# Interface mutations in a nanobody designed against a VapC toxin

The target is a type II toxin-antitoxin system VapC family toxin from Nonomuraea.

Target sequence: MIGGRIFDTSAILDFSRGRGGTQYTQAVVWHSLEDGLVIVTPAPAVAAAIAQLPDHRHDVVDVLLGLPITVVTETTRGSIPALAQVLRPANAQAAYAGTAGAVALAAQQRGWPVLTRDPKPLSDLWPDLRLEVIPA

Starting nanobody, numbered sequentially along the chain: QVQLQESGGGLVQSGGSLRLSCAASRNIADFLNMGWYRQAPGNQRELVASIYSNGRTNYVDSVKGRFTISRDIAENTVYLQMNSLNPEDTAVYYCKGILFERPSIGIYWGKGTQVTVSS

In silico complex, binder last:
Amino acid sequence: MIGGRIFDTSAILDFSRGRGGTQYTQAVVWHSLEDGLVIVTPAPAVAAAIAQLPDHRHDVVDVLLGLPITVVTETTRGSIPALAQVLRPANAQAAYAGTAGAVALAAQQRGWPVLTRDPKPLSDLWPDLRLEVIPA
Amino acid sequence: QVQLQESGGGLVQSGGSLRLSCAASRNIADFLNMGWYRQAPGNQRELVASIYSNGRTNYVDSVKGRFTISRDIAENTVYLQMNSLNPEDTAVYYCKGILFERPSIGIYWGKGTQVTVSS
């Protein structure tokens, strides 16, 4: 019944940059609030976004995380086996793929599309993921 | 369209107190977040304190227990009560507000108010 989207790092960045970029992800969030759609933000993707933002934009990310429709998914001891299976297609750069793996896991568990500006790395590793591409 | 105006800055001795005010041209209940940032010369602007629409607050560690953020919806103003000031608190303090302006977010800054703490 309830639908939603998984945000990867690029979607979180698109939301947070506002005036300097596209406003597509902000519009997605607005419509999700109006329609009661869920937004999933995997914790590694959030961390990667914050690491790329100046300090004065961290509160914009925190606003996104605090919305009533936003779920932050954690990597826990209990999630290790499922995450490991998702990561099996990844190569020797497992640290890079760890963030993408958390995104892919969340998408597989919920059957929802991933909102992304960077679809190729995800589709190369997980061809069956549904992707919604943030337009340039 | 949205304007934020700070007041209450000035010169104060170490150990003293100041209260900063941020008046908004729009109902502060509409903001998802309002807060205070500060910038000393040669440094990056840093968060001091923020308050969310649900009343949750956030503080940088260096001000916890000394500073209190609050809001008065009737006066349409956000406050920063600063107690036990020390020279390291010397900076320009900026008010910031975040709200949805369908279909996007709006991020607004005040012009800043100087706080100087003498030893």

All structures and binding changes described here are computational predictions, not experimental observations.

## Step 1: L32I+K96V+S104Y

The binder is modified through L32I+K96V+S104Y, and its predicted affinity falls sharply. In the starting design, binder L32 rests on target V63, K96 forms a salt bridge with target D59 and a hydrogen bond to the target H56 backbone, and S104 meets target Q23 and Q26. The variant cannot be placed reliably. Removing the lysine's charge is a plausible cause, but the mutations are not separated.

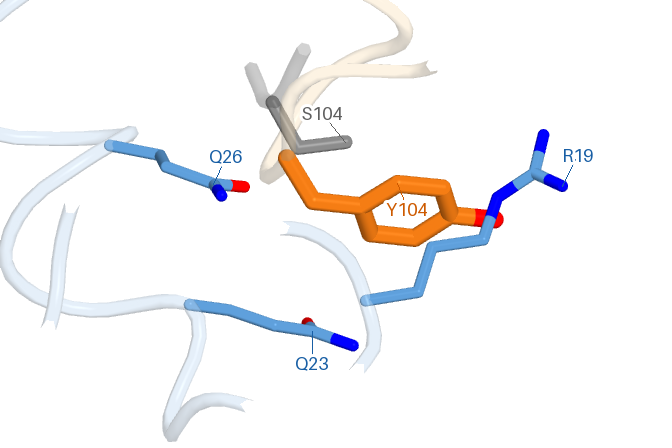
Close-up of S104Y, with the old side chain in gray, the new one in orange and target R19, Q23 and Q26 in blue. These views use one predicted model apiece and draw its polar contacts as dashes; the text goes by what most predictions agree on, which may be fewer bonds.

## Step 2: I98M

The I98M mutation leaves predicted affinity about the same and is not kept. In CDR3, I98 lies against target D59, V60 and V63, and methionine retains all but V60. Binder N33 gains contact with target V63, while Y37 and K96 lose contacts with target H56 and Y52 loses its hydrogen bond to target D62. Either hydrophobic side chain appears acceptable here.

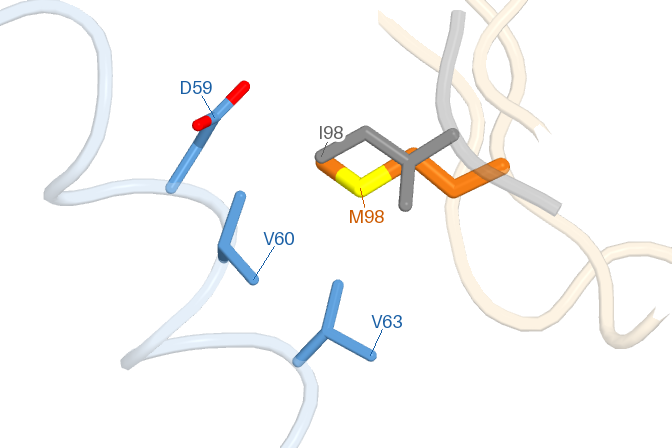
Close-up of I98M with target D59, V60 and V63.

## Step 3: R102E

Against the target, R102E makes for a worse predicted binder. The CDR3 arginine lies against target W30, and the glutamate variant has no dependable pose. An aromatic ring generally pairs better with a long, positive side chain than with a carboxylate, which may explain the loss.

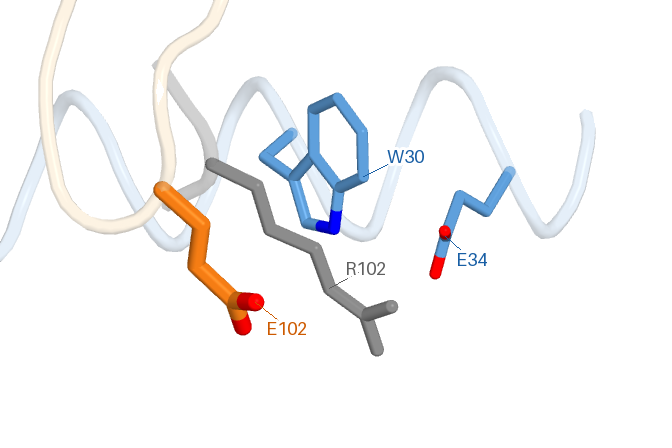
Close-up of R102E with target W30 and E34.

## Step 4: R56I

With R56I, the binder's computed affinity drops steeply. This CDR2 arginine only grazes target D62, and the variant's binding mode is uncertain. A positive charge near the aspartate may help, but so light a contact does not explain so large an effect.

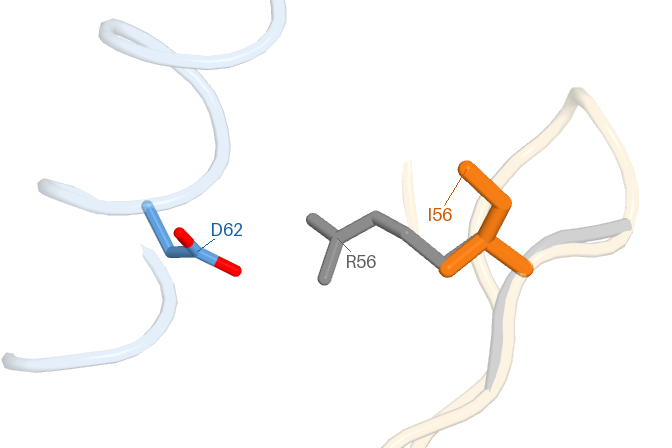
Close-up of R56I near target D62, with the variant laid onto the earlier design's pose.

## Step 5: R102Y+Y108F

The R102Y+Y108F mutations severely compromise predicted affinity. Beforehand, binder R102 contacts target W30, and Y108, also in CDR3, just brushes target R19. Afterwards, no reliable complex emerges. The result agrees with step 3 in suggesting a role for the arginine, although Y108F may contribute.

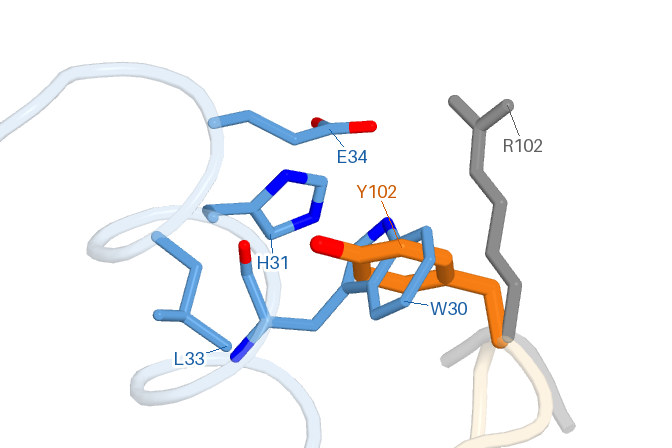
Close-up of R102Y, laid onto the earlier design's pose, with target W30, H31, L33 and E34.

## Step 6: P103V+I105L

P103V+I105L makes for a better predicted binder, which becomes the working design. In CDR3, V103 keeps the proline's packing and backbone hydrogen bond with target A27 and also reaches target W30. L105, like the isoleucine, sits against target F15 and Q26 and bonds to Q26 through its backbone.

Binder S104 loses its packing against target Q26, as does framework W109 against target H56. A better nonpolar fit along the target helix may outweigh these losses, but neither mutation can be credited alone.

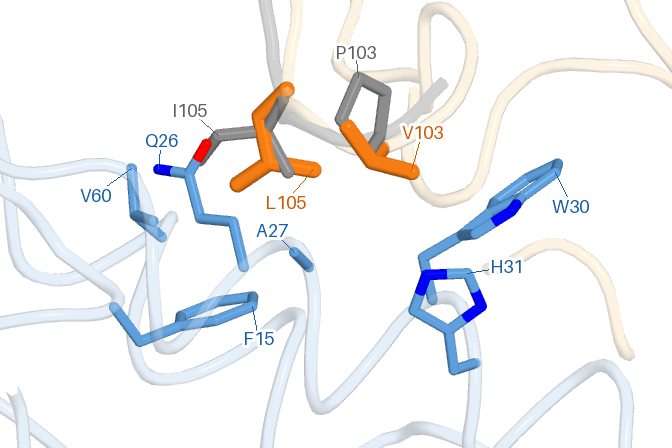
Close-up of P103V+I105L with target F15, Q26, A27, W30, H31 and V60.

## Step 7: Y52F+S104L

The binder is altered by Y52F+S104L, and its modelled affinity holds steady, so the pair is not kept. In CDR2, Y52 touches target D62 and G66 and hydrogen-bonds to the D62 backbone. Phenylalanine lacks the hydroxyl for that bond but lies against target D62 and V63. L104 contacts target Q23 as the serine does, and V103 loses its backbone bond to target A27. The mutations may each be neutral or may offset one another.

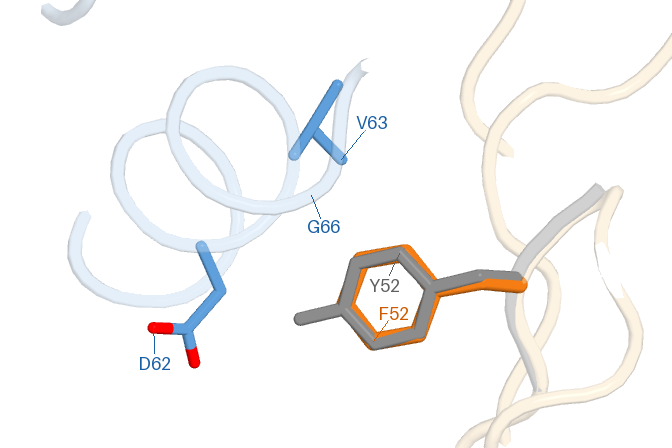
Close-up of Y52F with target D62, V63 and G66.

## Step 8: L32F+Y52S+F100N

The L32F+Y52S+F100N mutations greatly reduce predicted affinity. In the working design, CDR1 residue L32 touches target V63 and L67, Y52 engages target D62 and G66, and CDR3 residue F100 covers target Q26, V29, W30 and L33. The variant has no trustworthy pose. Trading aromatic rings for small polar groups probably removes important packing, and the bulkier F32 may add to the cost.

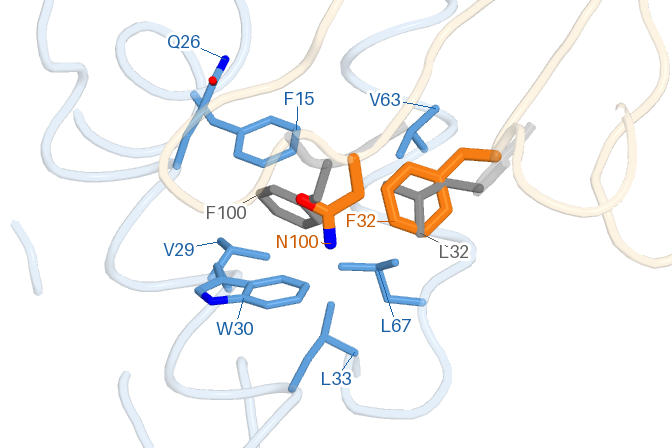
Close-up of L32F+F100N with target F15, Q26, V29, W30, L33, V63 and L67.

## Step 9: L32F+K96E

Against the target, L32F+K96E makes for a far worse predicted binder, with no well-defined placement. Binder K96 pairs with target D59, so glutamate would be expected to turn attraction into repulsion. Phenylalanine may also fit poorly where binder L32 meets target V63 and L67, although it is not tested alone.

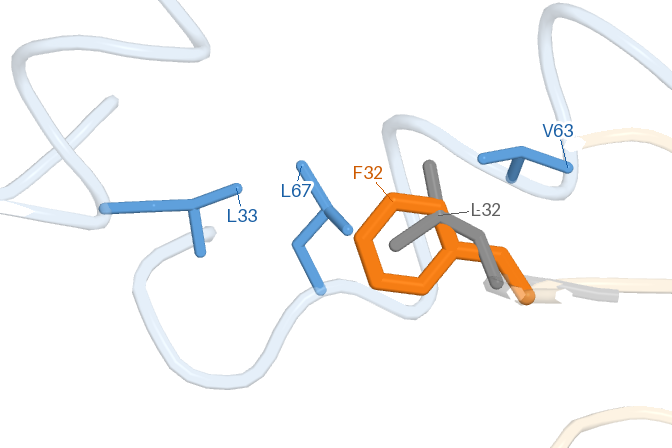
Close-up of L32F with target L33, V63 and L67.

## Step 10: F100W

With F100W, the binder's predicted affinity rises, and the mutation joins the working design. Tryptophan contacts the same target residues as phenylalanine, namely Q26, V29, W30 and L33, and binder W109 regains contact with target H56. This gain belongs to a single mutation, probably because the larger ring covers the mostly hydrophobic patch more fully.

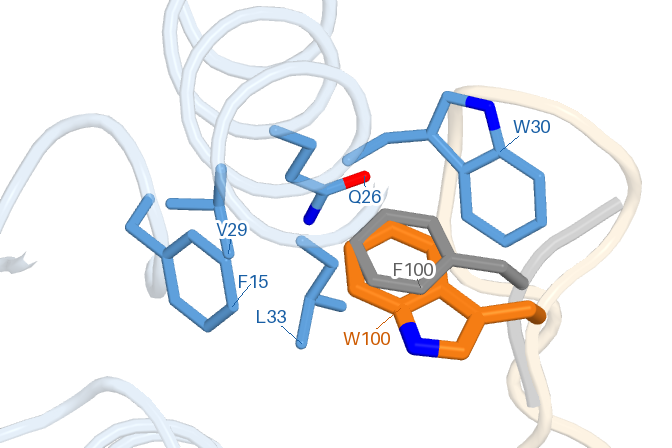
Close-up of F100W with target F15, Q26, V29, W30 and L33.

## Step 11: L105K

The L105K mutation badly compromises computed affinity. Binder L105 nestles against target F15 and Q26, with a backbone hydrogen bond to Q26, whereas the lysine variant cannot be positioned with confidence. Since isoleucine and leucine both fit here, the likely penalty is the burial of a charge at a site suited to an aliphatic side chain.

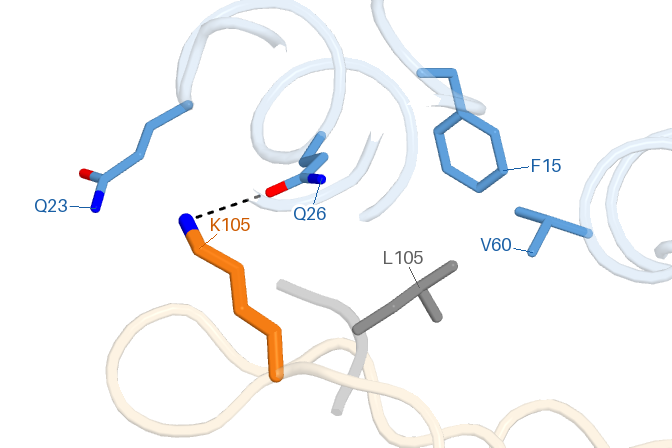
Close-up of L105K with target F15, Q23, Q26 and V60.

## Step 12: N33A+V103P+S104L

N33A+V103P+S104L makes for a better predicted binder, and all three mutations are carried forward. L104 settles against target Q23, where the serine only skims target Q26. The restored P103 keeps contact with target A27 and W30 but lacks the valine's backbone hydrogen bond, and binder R102 again meets target W30. In CDR1, N33 grazes target D59 and V63, and alanine grazes only V63.

The added packing may underlie the gain, but no mutation is isolated, and S104L is also part of the neutral pair in step 7. Valine at binder position 103 appears dispensable.

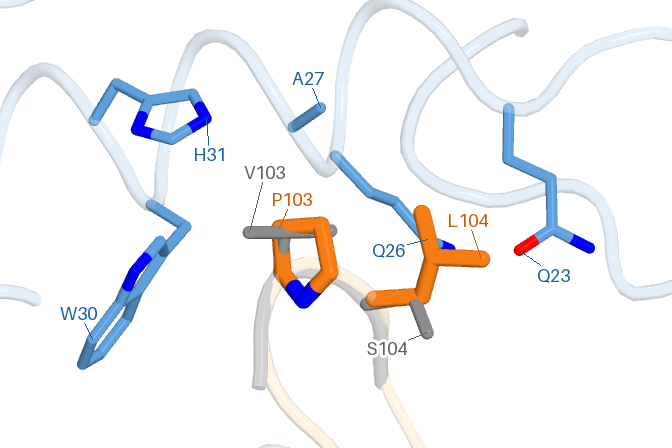
Close-up of V103P+S104L with target Q23, Q26, A27, W30 and H31.

## Step 13: W100F+L104S+L105I

The binder is modified through W100F+L104S+L105I, and its predicted affinity falls sharply. Each mutation restores a starting residue. F100 still touches target V29, W30 and L33, and I105 keeps the leucine's contacts while adding target V60, but S104 scarcely reaches target Q23. Binder P103 recovers its backbone bond to target A27 and loses target W30. With such similar partners, side-chain size and shape seem to matter more than that hydrogen bond.

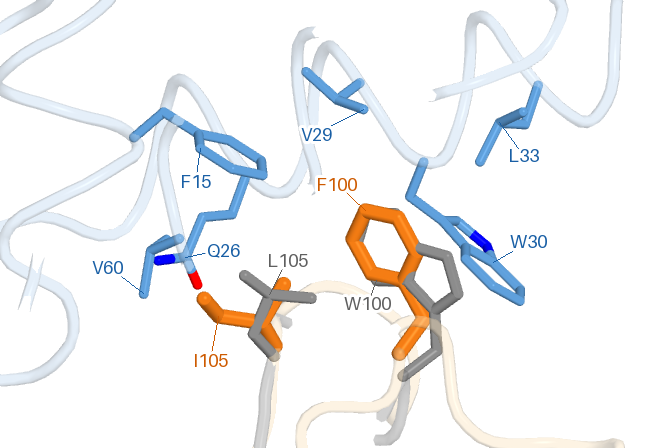
Close-up of W100F+L105I with target F15, Q26, V29, W30, L33 and V60.

## Step 14: Y52F+R56N+I107F

The Y52F+R56N+I107F mutations lower modelled affinity. F52 stays against target D62 and V63 without the tyrosine's hydrogen bond, while binder N58 gains one to target D62. In CDR3, F107 presses on target V60, which the isoleucine only brushes, and framework Y37 loses contact with target H56. Neither residue at binder position 56 has a steady partner. The contacts give no clear explanation, although step 4 also suggests a cost to replacing binder R56.

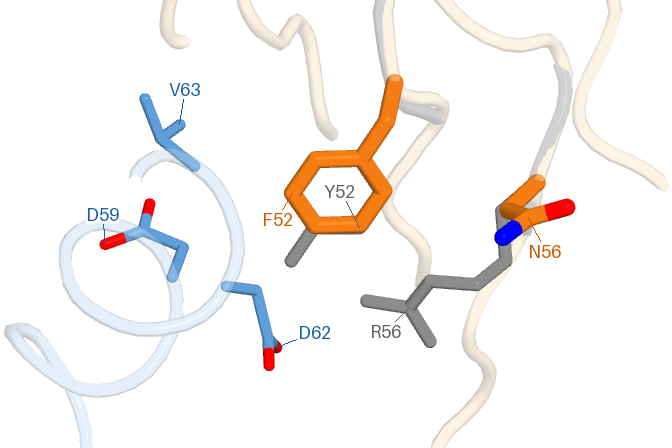
Close-up of Y52F+R56N with target D59, D62 and V63.

## Step 15: L104P

Against the target, L104P makes for a worse predicted binder. Leucine rests on target Q23, whereas proline makes only glancing contact with Q23 and Q26. Binder W100 shifts from target L33 toward F15 and Q26, R102 loses target W30, and P103 loses target A27. Consecutive prolines probably constrain CDR3 in a less suitable shape.

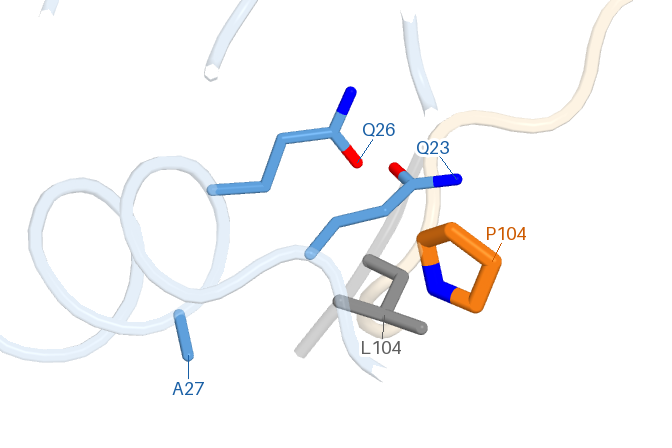
Close-up of L104P with target Q23, Q26 and A27.

## Step 16: K96E+R102L+P103M

With K96E+R102L+P103M, the binder's computed affinity drops steeply. E96 loses the lysine's bond to the target H56 backbone and places a negative charge beside target D59, its former salt-bridge partner. L102 hardly reaches target W30, on which the arginine rests, while M103 keeps target A27 and W30 and adds H31. Repulsion is a likely contributor, consistent with step 9, although binder K96 is never mutated alone.

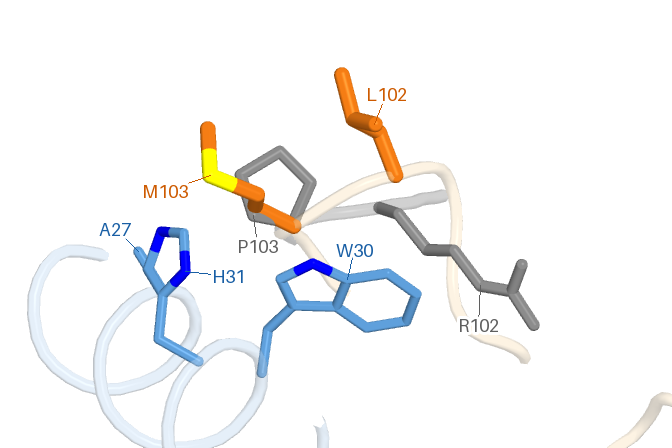
Close-up of R102L+P103M with target A27, W30 and H31.

## Step 17: L32V+Y52Q

The L32V+Y52Q mutations compromise predicted affinity. V32 retains the leucine's contact with target V63. Q52 hydrogen-bonds to the target D62 backbone but loses the ring's packing against D62 and V63. This suggests that a hydrogen bond cannot replace the aromatic surface, though the shorter V32 may share responsibility.

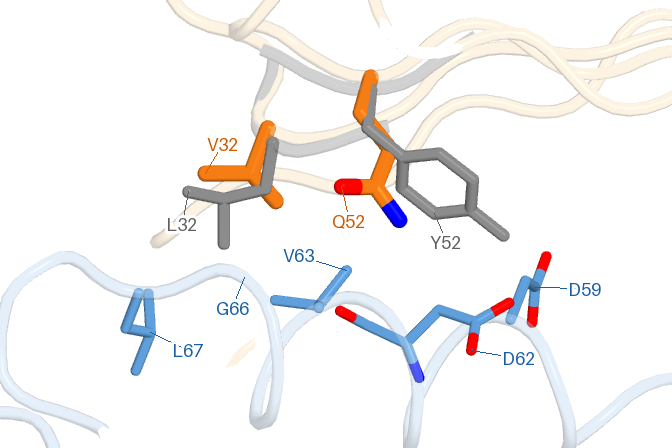
Close-up of L32V+Y52Q with target D59, D62, V63, G66 and L67.

## Step 18: Y52F+L104P

Y52F+L104P makes for a worse predicted binder. F52 keeps target D62 and V63 and adds D59, but gives up the hydrogen bond to D62. P104 maintains contact with target Q23 this time, yet binder W100 again picks up target F15 and Q26, and R102 again loses target W30. Given step 15, the proline's effect on the loop could account for the decline without any cost from Y52F.

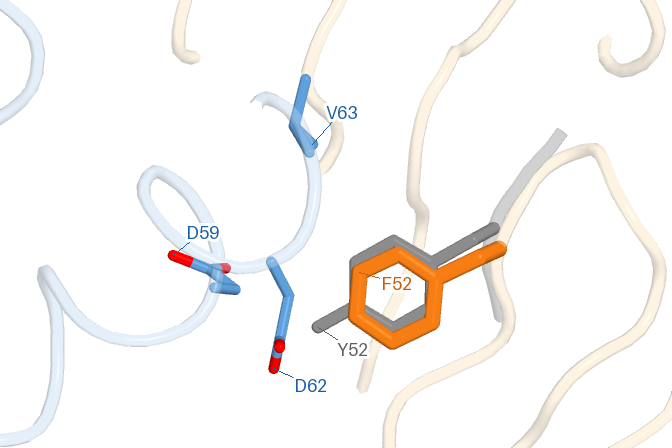
Close-up of Y52F with target D59, D62 and V63.

## Final design and target preferences

The best design is the working design from step 12. It differs from the start by N33A+F100W+S104L+I105L and is predicted to bind far better, with a confidently modelled interface.

Final sequence: QVQLQESGGGLVQSGGSLRLSCAASRNIADFLAMGWYRQAPGNQRELVASIYSNGRTNYVDSVKGRFTISRDIAENTVYLQMNSLNPEDTAVYYCKGILWERPLLGIYWGKGTQVTVSS

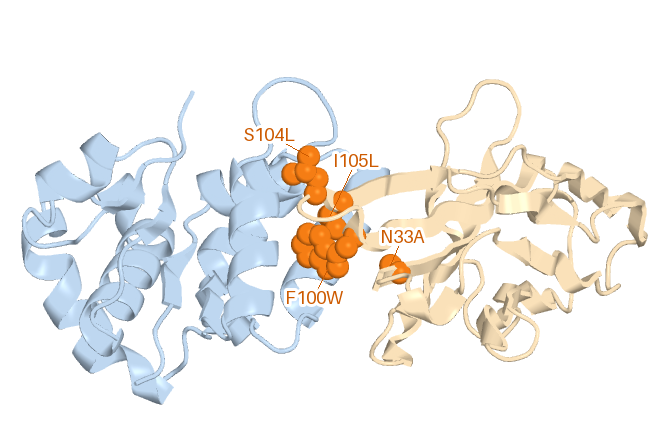
The whole final complex, with the target in pale blue, the binder in pale orange and the side chains that differ from the start as orange spheres.

The predictions favor a largely hydrophobic CDR3 laid against the target's helices. The clearest preference is tryptophan at binder position 100, over target V29, W30 and L33. Leucines at 104, against target Q23, and 105, against target F15 and Q26, are also favored, though their gains come in combination with other mutations. Binder R102 and P103 complete the packing around target W30.

Around target D59, D62 and V63, the predictions favor a binder with lysine at 96 for the salt bridge, arginine at 56 despite its sparse contacts, an aromatic ring at 52, leucine at 32, and isoleucine or methionine at 98. Framework Y37 also engages target H56 and D59 but is untested.

The predictions argue against glutamate at binder positions 96 and 102, lysine at 105, proline at 104 and replacement of R56. On the evidence of combined mutations, they also disfavor exchanging the rings at 52 and 100 for smaller polar side chains.